User: How does this starting antibody Fv sit on its target, a bacterial rhodanese-related sulfurtransferase?

Target: MSWLINWYKNQCDGDWEHCYGVRISSLDNPGWRLSVSLGETGLESKKFIDIEIERTESDWVHCFIKNRSFEAACGVSNLMEAIEIFRKWVEN

Starting design: VH: EVQLVESGPSLVKPSQTLSLTCSVTGDLIGRYVWNWIRKFPGNKLEFMGYISPKGYTLYKPSLKSRISITRDTSKNQYFLQLNSVTAEDTATYYCAREPPIDSSDIDGILYWGQGTSVTVSS VL: DIQMTQTTSSLSASLGDGITISCRASQDINKRLNWYQQKPDGTVKLLIYYASNLASGVPSRFSGSGSGTDYSLTISNLEQEDIATYFCQQFYDYIYTFGGGTKLEIK

Structure prediction before any mutation:
Amino acid sequence: MSWLINWYKNQCDGDWEHCYGVRISSLDNPGWRLSVSLGETGLESKKFIDIEIERTESDWVHCFIKNRSFEAACGVSNLMEAIEIFRKWVEN
Amino acid sequence: EVQLVESGPSLVKPSQTLSLTCSVTGDLIGRYVWNWIRKFPGNKLEFMGYISPKGYTLYKPSLKSRISITRDTSKNQYFLQLNSVTAEDTATYYCAREPPIDSSDIDGILYWGQGTSVTVSS
Amino acid sequence: DIQMTQTTSSLSASLGDGITISCRASQDINKRLNWYQQKPDGTVKLLIYYASNLASGVPSRFSGSGSGTDYSLTISNLEQEDIATYFCQQFYDYIYTFGGGTKLEIK
């Protein structure tokens, strides 16, 4: 979580945060959705290989790029795992 | 509702700069990704590049040394410049718009202009 | 560059028939593939996005399928208005590339 907060702060320049953003919401699966805008961050051209991890009905993470955003859907306990997948991708 | 109209010269001499304008009505250009795409004789389509809401540009690598995409938000227009043209740049040029950023589940080039034909010949 | 190949450059079919247009990518593009229709008057429309999703206002007789490197556009119950050239396009990266097109004629 701290890493994502700092990443978001580094994108904010008085303009980016008015066009783009980070969204975290609940899903009725149940679970979480994470959406991180990549537009004009230097990451929009970076390749991402889709991740589909299904361990149990309640322990799962799906990550992909769509419309210049990092998109993740996950189980109720997997939000930090989704954030870690994003961090590893950004830093490698 | 959204309309894109390409304008510029239909004939350009070799070694000169091709300059095209896309005039947009029905929406503001500062909210979208705007493309330039061209169609060669023989019906091959080529993505040339795009400009994003804050002015970030992405260019096809083979064109990067001679292409420039810019915009004028006050006129609701964006532009293509292609330097040092040759006969191989003869094509129909399209401006095009992608879906709204972060608010659409559609991924693709939604609105295309009618195209403008450009011949590079001496 | 990811190369997109449509091996069939033209097709001829009768009204009411079904046809399938193939598109192959030079690498796995994980369904990041769109289909466009260009009418004879030059107008271009998005038909299918993300390999299989029908764009708004597109008749249900159009459908898309495929995964990995191999993709298809299917048109059932062909109508006169379907005379056009059809292009596939990858967006696996944002240096988009297009297939060579398949021209459909109705006899």

Model: CDR-H2 lies against the target's E40, with H:K54 forming a salt bridge to D13. The target's R68 sits between the antibody chains, pairing with H:E98 amid tyrosines. L:R32 pairs with D50, and L:D93 with K47.

H: and L: mark the heavy and light chains, unprefixed residues are the target's, and numbering is sequential along each chain. All structures and outcomes here are computed, not measured.

User: What do L:R32Y and L:Y94W do in the first trial?

Model: They are predicted to impair binding greatly. L:R32 loses its charge for D50, and a larger ring replaces L:Y94 beside E44 and R68. Either could be responsible, but the variant has no reliable modelled pose.

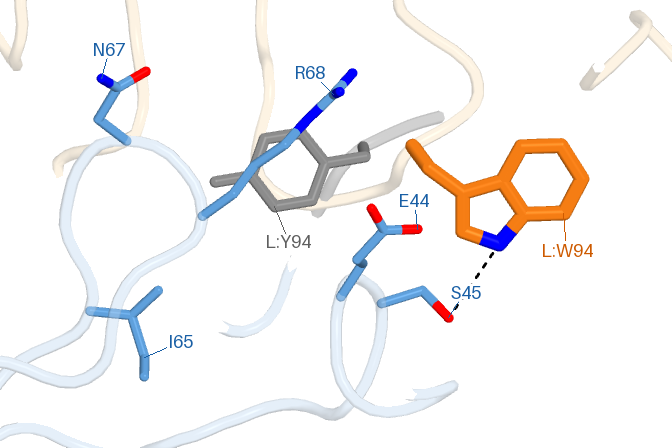
L:Y94W near E44 and R68, with the old side chain gray, the new one orange and target residues blue. The close-ups each come from a single predicted structure, whose polar contacts are dashed; the text counts only contacts that most of the models share.

User: What about H:V33Y with H:S52G?

Model: This pair is predicted to boost binding and becomes the best design so far. In CDR-H1, valine only packs against R68, whereas tyrosine also reaches E40 and hydrogen-bonds to Y20. Glycine gives up most of serine's contact with E40. It may make room for the ring, though neither swap is tested alone.

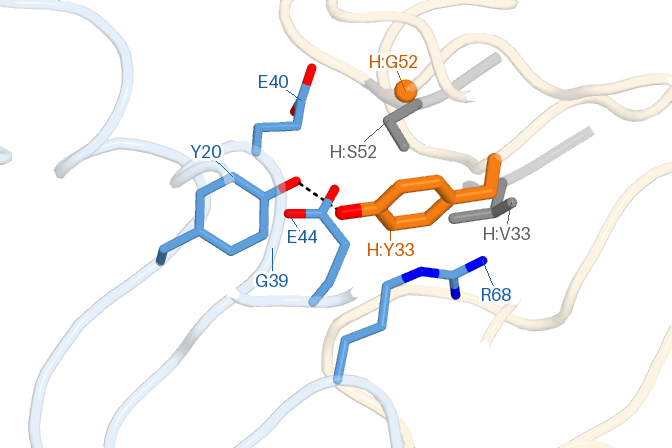
H:V33Y and H:S52G with Y20, E40 and R68.

User: From there, how do H:Y33I, H:Y50F and H:L58D fare?

Model: The variant is far less likely to bind, by the model, and its placement is uncertain. The hydroxyls bonding to Y20 and R68 disappear, which may matter more than replacing H:L58, a residue that only grazes S45.

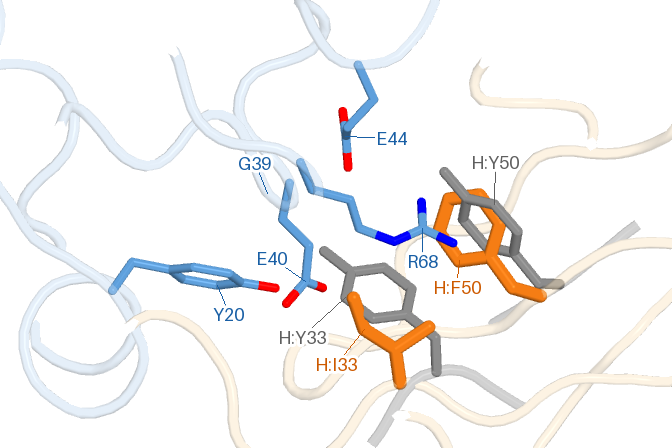
H:Y33I and H:Y50F with Y20, E44 and R68.

User: And H:E98T with H:S103R, both in CDR-H3?

Model: They are predicted to destabilize the complex. Threonine cannot keep the salt bridge to R68, and H:Y50 also loses hold of that arginine. The backbone bond from H:S103 to N67 goes too. Leaving R68 without its countercharge is a plausible cost.

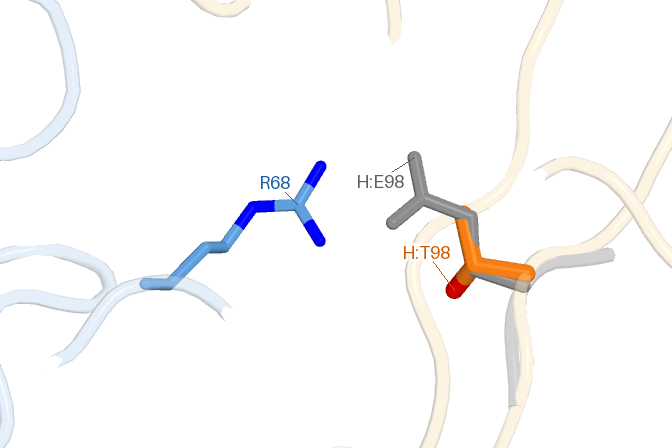
H:E98T beside R68.

User: What happens with H:Y33M and H:I101L?

Model: The result is a poorer predicted binder. Methionine rests against Y20 and R68 but lacks tyrosine's hydrogen bond to Y20. Leucine keeps isoleucine's contact with Y20 while losing C19. Nonpolar packing alone may not replace the tyrosine.

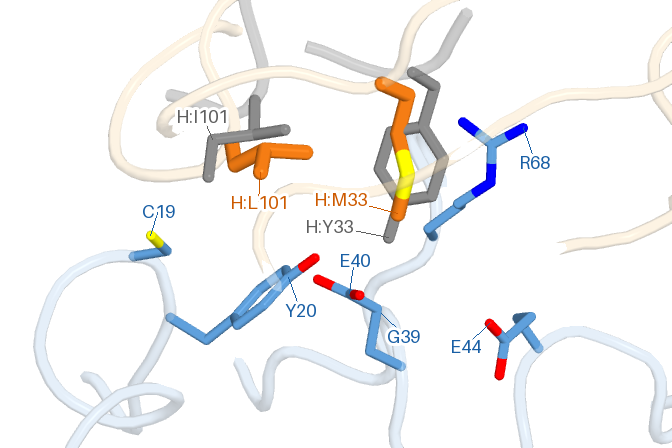
H:Y33M and H:I101L with C19, Y20 and R68.

User: How about H:Y33H with L:R32S?

Model: These swaps are predicted to diminish binding. Histidine touches Y20 and R68 without reproducing the hydrogen bond. In CDR-L1, the short serine loses both the D50 salt bridge and the bond to the I65 backbone.

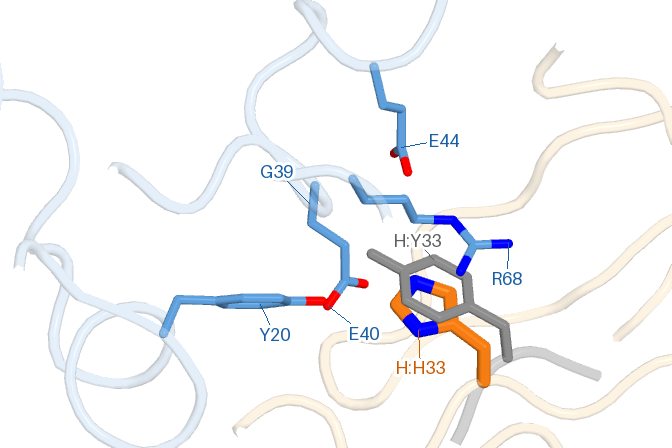
H:Y33H with Y20, E40 and R68.

User: And H:Y33V with H:K54R?

Model: This design is less likely to bind, by the model. Arginine adds a salt bridge to D15 and contacts with C19 and Y20, but valine reaches only R68. Losing the tyrosine apparently outweighs those gains.

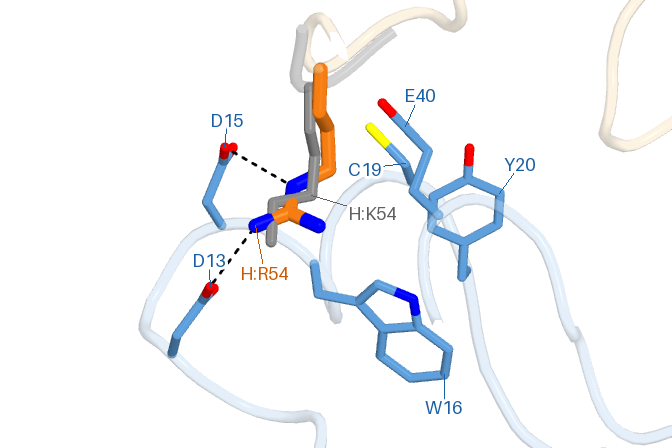
H:K54R with D13, D15, C19 and Y20.

User: What do H:G55T and L:D93K do?

Model: They are predicted to destabilize the complex severely, leaving no dependable pose. Lysine puts a positive charge where aspartate pairs with K47, which suggests repulsion. Threonine may also strain the loop where glycine's backbone bonds to E40.

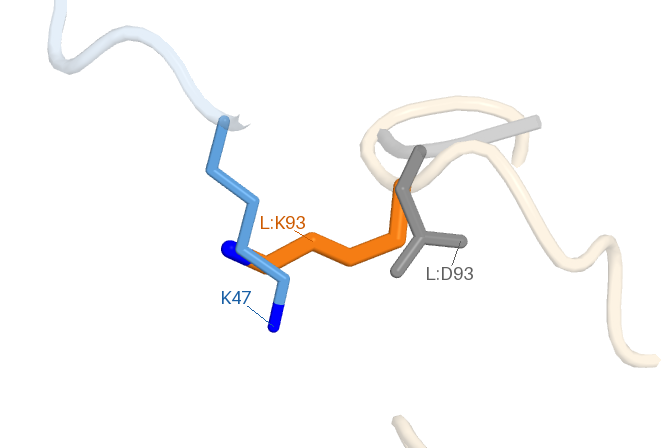
L:D93K beside K47, with the variant laid onto the earlier design's pose.

User: What about H:Y56K with H:S104P?

Model: They are predicted to improve binding, and both are carried forward. Each position keeps its backbone bond, to E40 and K66 respectively. Elsewhere, H:Y33 and H:Y50 gain hydrogen bonds to E44, and H:Y33 bonds to the E40 backbone instead of packing against that residue. Lysine may suit this acidic patch, while proline may steady CDR-H3.

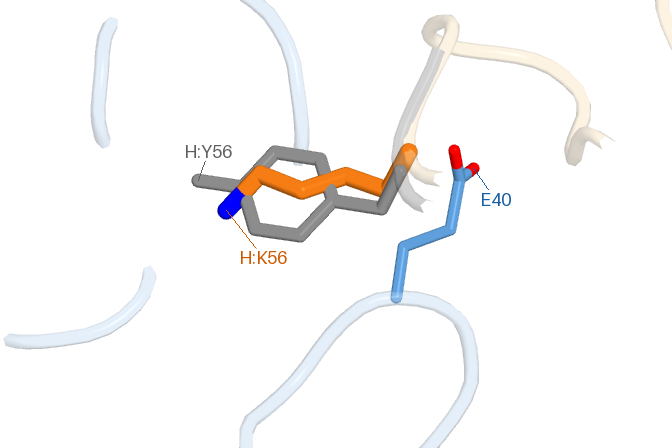
H:Y56K beside E40.

User: How do H:K54R and L:N30Y fare?

Model: Predicted binding is essentially unchanged, so neither is kept. Arginine again adds the D15 salt bridge and reaches C19 and Y20, while H:P53 loses Y20. Tyrosine trades a hydrogen bond to D50 for packing against I49. The gains and losses may cancel.

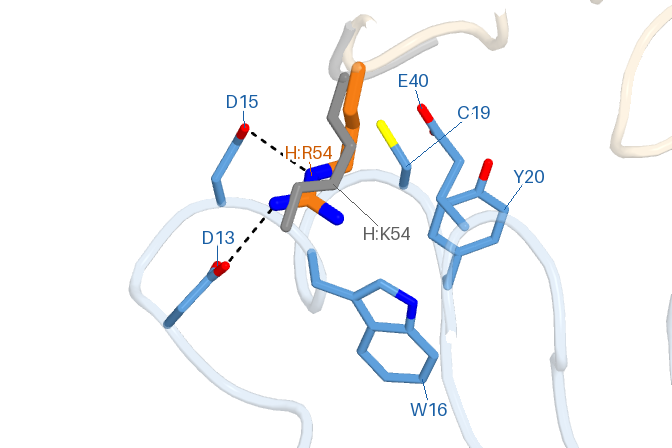
H:K54R with D13, D15, W16 and Y20.

User: And H:Y33W, H:P53H and L:D93E?

Model: That gives a much poorer predicted binder, with no trustworthy placement. Tryptophan lacks the hydroxyl that bonds to Y20, E40 and E44, and histidine may crowd proline's spot against Y20. L:D93 only brushes K47 beforehand, and its swap preserves the charge.

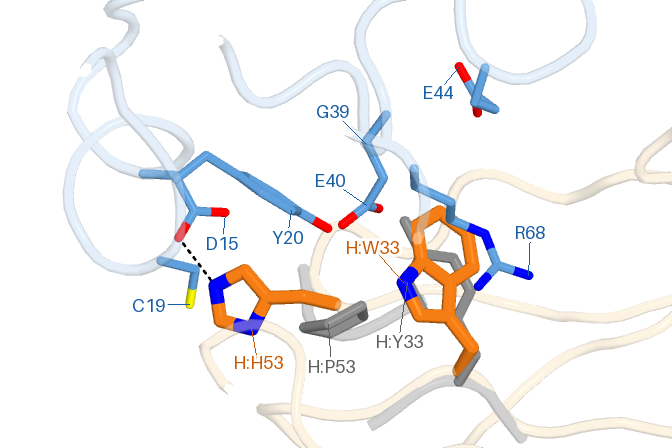
H:Y33W and H:P53H with Y20, E40 and E44.

User: What happens with H:P53L and H:I101L?

Model: They are predicted to impair binding. H:L53 keeps Y20 and adds C19 and a backbone bond to E40, while H:L101 trades C19 for a backbone bond to N67. L:Y96 loses its bond to R68, but given the gains, the contacts do not clearly explain the result.

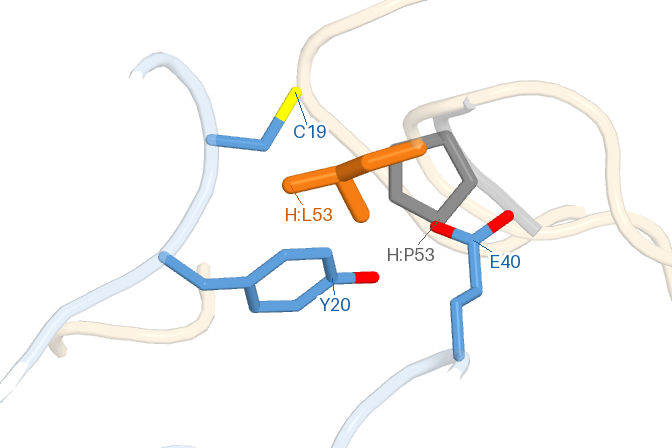
H:P53L with C19, Y20 and E40.

User: How about H:K54R, H:I101L and L:I95K?

Model: Together they are predicted to stabilize the complex, giving the best design so far. Arginine shifts the salt bridge from D13 to D15 and reaches C19 and Y20. Leucine again trades C19 for N67, and lysine just grazes S45, where isoleucine has no steady contact. H:D107 and L:Y94 gain bonds to the N67 backbone, and L:Y92 to that of F48. Both heavy-chain swaps also appear in trials without improvement, so the benefit may depend on the combination.

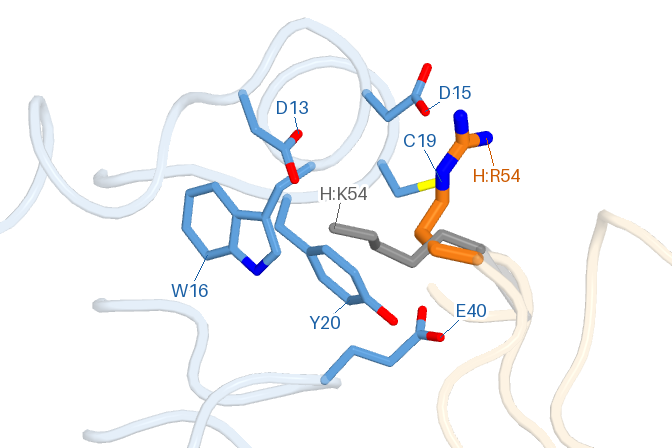
H:K54R with D15, C19, Y20 and E40.

User: What do H:Y33V and L:K95P do?

Model: They are predicted to diminish binding sharply. Valine loses the bonds to Y20 and E40 and scarcely reaches R68. Proline makes no lasting contact and may distort CDR-L3, since L:Y92 and L:Y94 lose their new bonds.

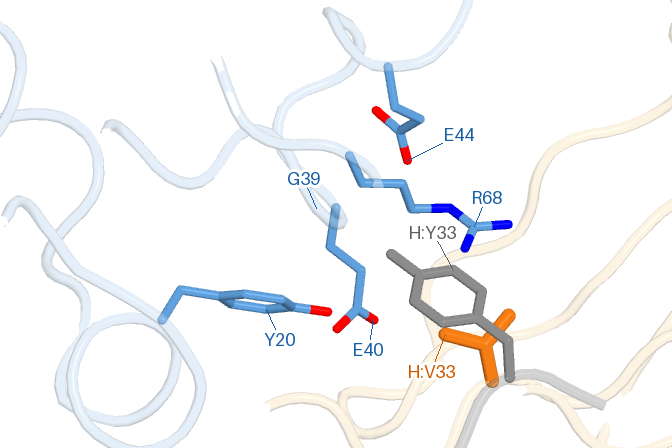
H:Y33V with Y20, E40 and R68.

User: And H:P99A with L:N30Y?

Model: This variant is more likely to bind, by the model, and both swaps are kept. Tyrosine replaces the hydrogen bond to D50 with packing against I49 and D50, and L:Y92 settles against F48. Neither H:P99 nor H:A99 steadily touches the target, so any effect there is probably indirect. L:N30Y also appears in the neutral trial, so it cannot take sole credit.

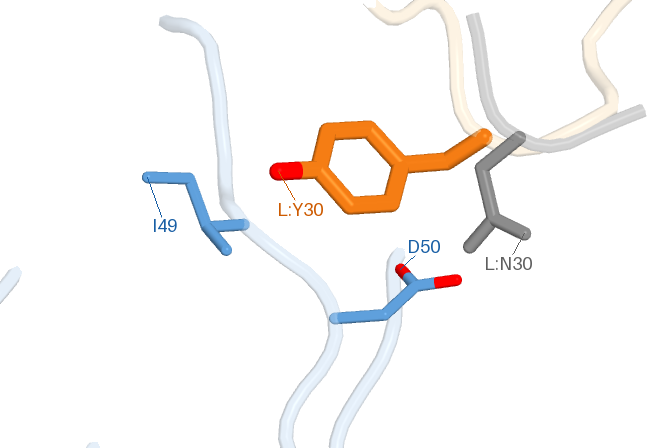
L:N30Y with I49 and D50.

User: What about L:R32K with L:D93E?

Model: They are predicted to impair binding greatly, despite preserving both charges. Lysine keeps the bond to the I65 backbone but loses the D50 salt bridge. Glutamate gains a salt bridge to K47, while L:Q27 loses K47 and L:Y30 loses I49. Arginine's longer, forked side chain may be what spans D50 and I65.

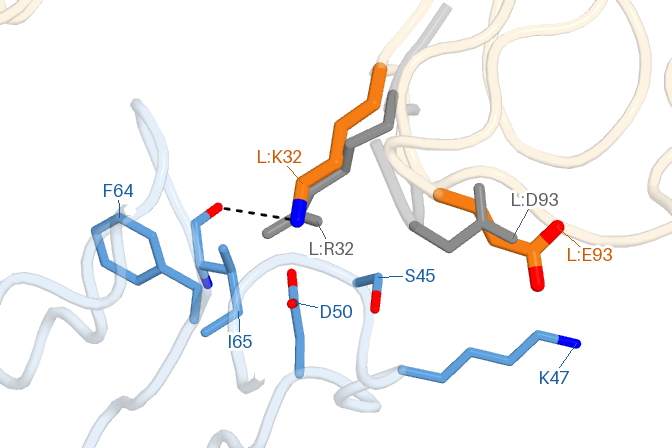
L:R32K and L:D93E with K47, D50 and I65.

User: Which design is best overall?

Model: The one carrying H:V33Y, H:S52G, H:K54R, H:Y56K, H:P99A, H:I101L, H:S104P, L:N30Y and L:I95K. It is a far better predicted binder than the start, with a confidently modelled interface.

Its sequence: VH: EVQLVESGPSLVKPSQTLSLTCSVTGDLIGRYYWNWIRKFPGNKLEFMGYIGPRGKTLYKPSLKSRISITRDTSKNQYFLQLNSVTAEDTATYYCAREAPLDSPDIDGILYWGQGTSVTVSS VL: DIQMTQTTSSLSASLGDGITISCRASQDIYKRLNWYQQKPDGTVKLLIYYASNLASGVPSRFSGSGSGTDYSLTISNLEQEDIATYFCQQFYDYKYTFGGGTKLEIK

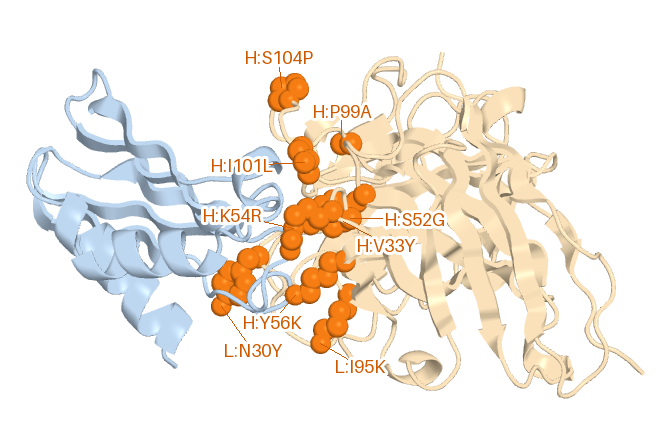
The whole final complex, with the target pale blue, the binder pale orange and side chains that differ from the start as orange spheres.

User: What does this target want from a binder?

Model: The predictions favor tyrosines that both pack and hydrogen-bond, flanked by matching charges. H:Y33 links Y20, E40 and E44, while H:Y50, L:Y94, L:Y96 and the acidic H:E98 surround R68. On one side, they favor a long basic residue such as H:R54 near D13 and D15, with the CDR-H2 backbone holding E40. On the other, they favor L:R32 spanning D50 and I65, and accommodate the aromatic L:Y30 against I49.

They disfavor designs that replace H:Y33 or L:R32, even with similar residues, remove the charge of H:E98, enlarge H:P53 or H:G55, or put lysine opposite K47. Because every trial combines swaps, these preferences for single positions remain inferences.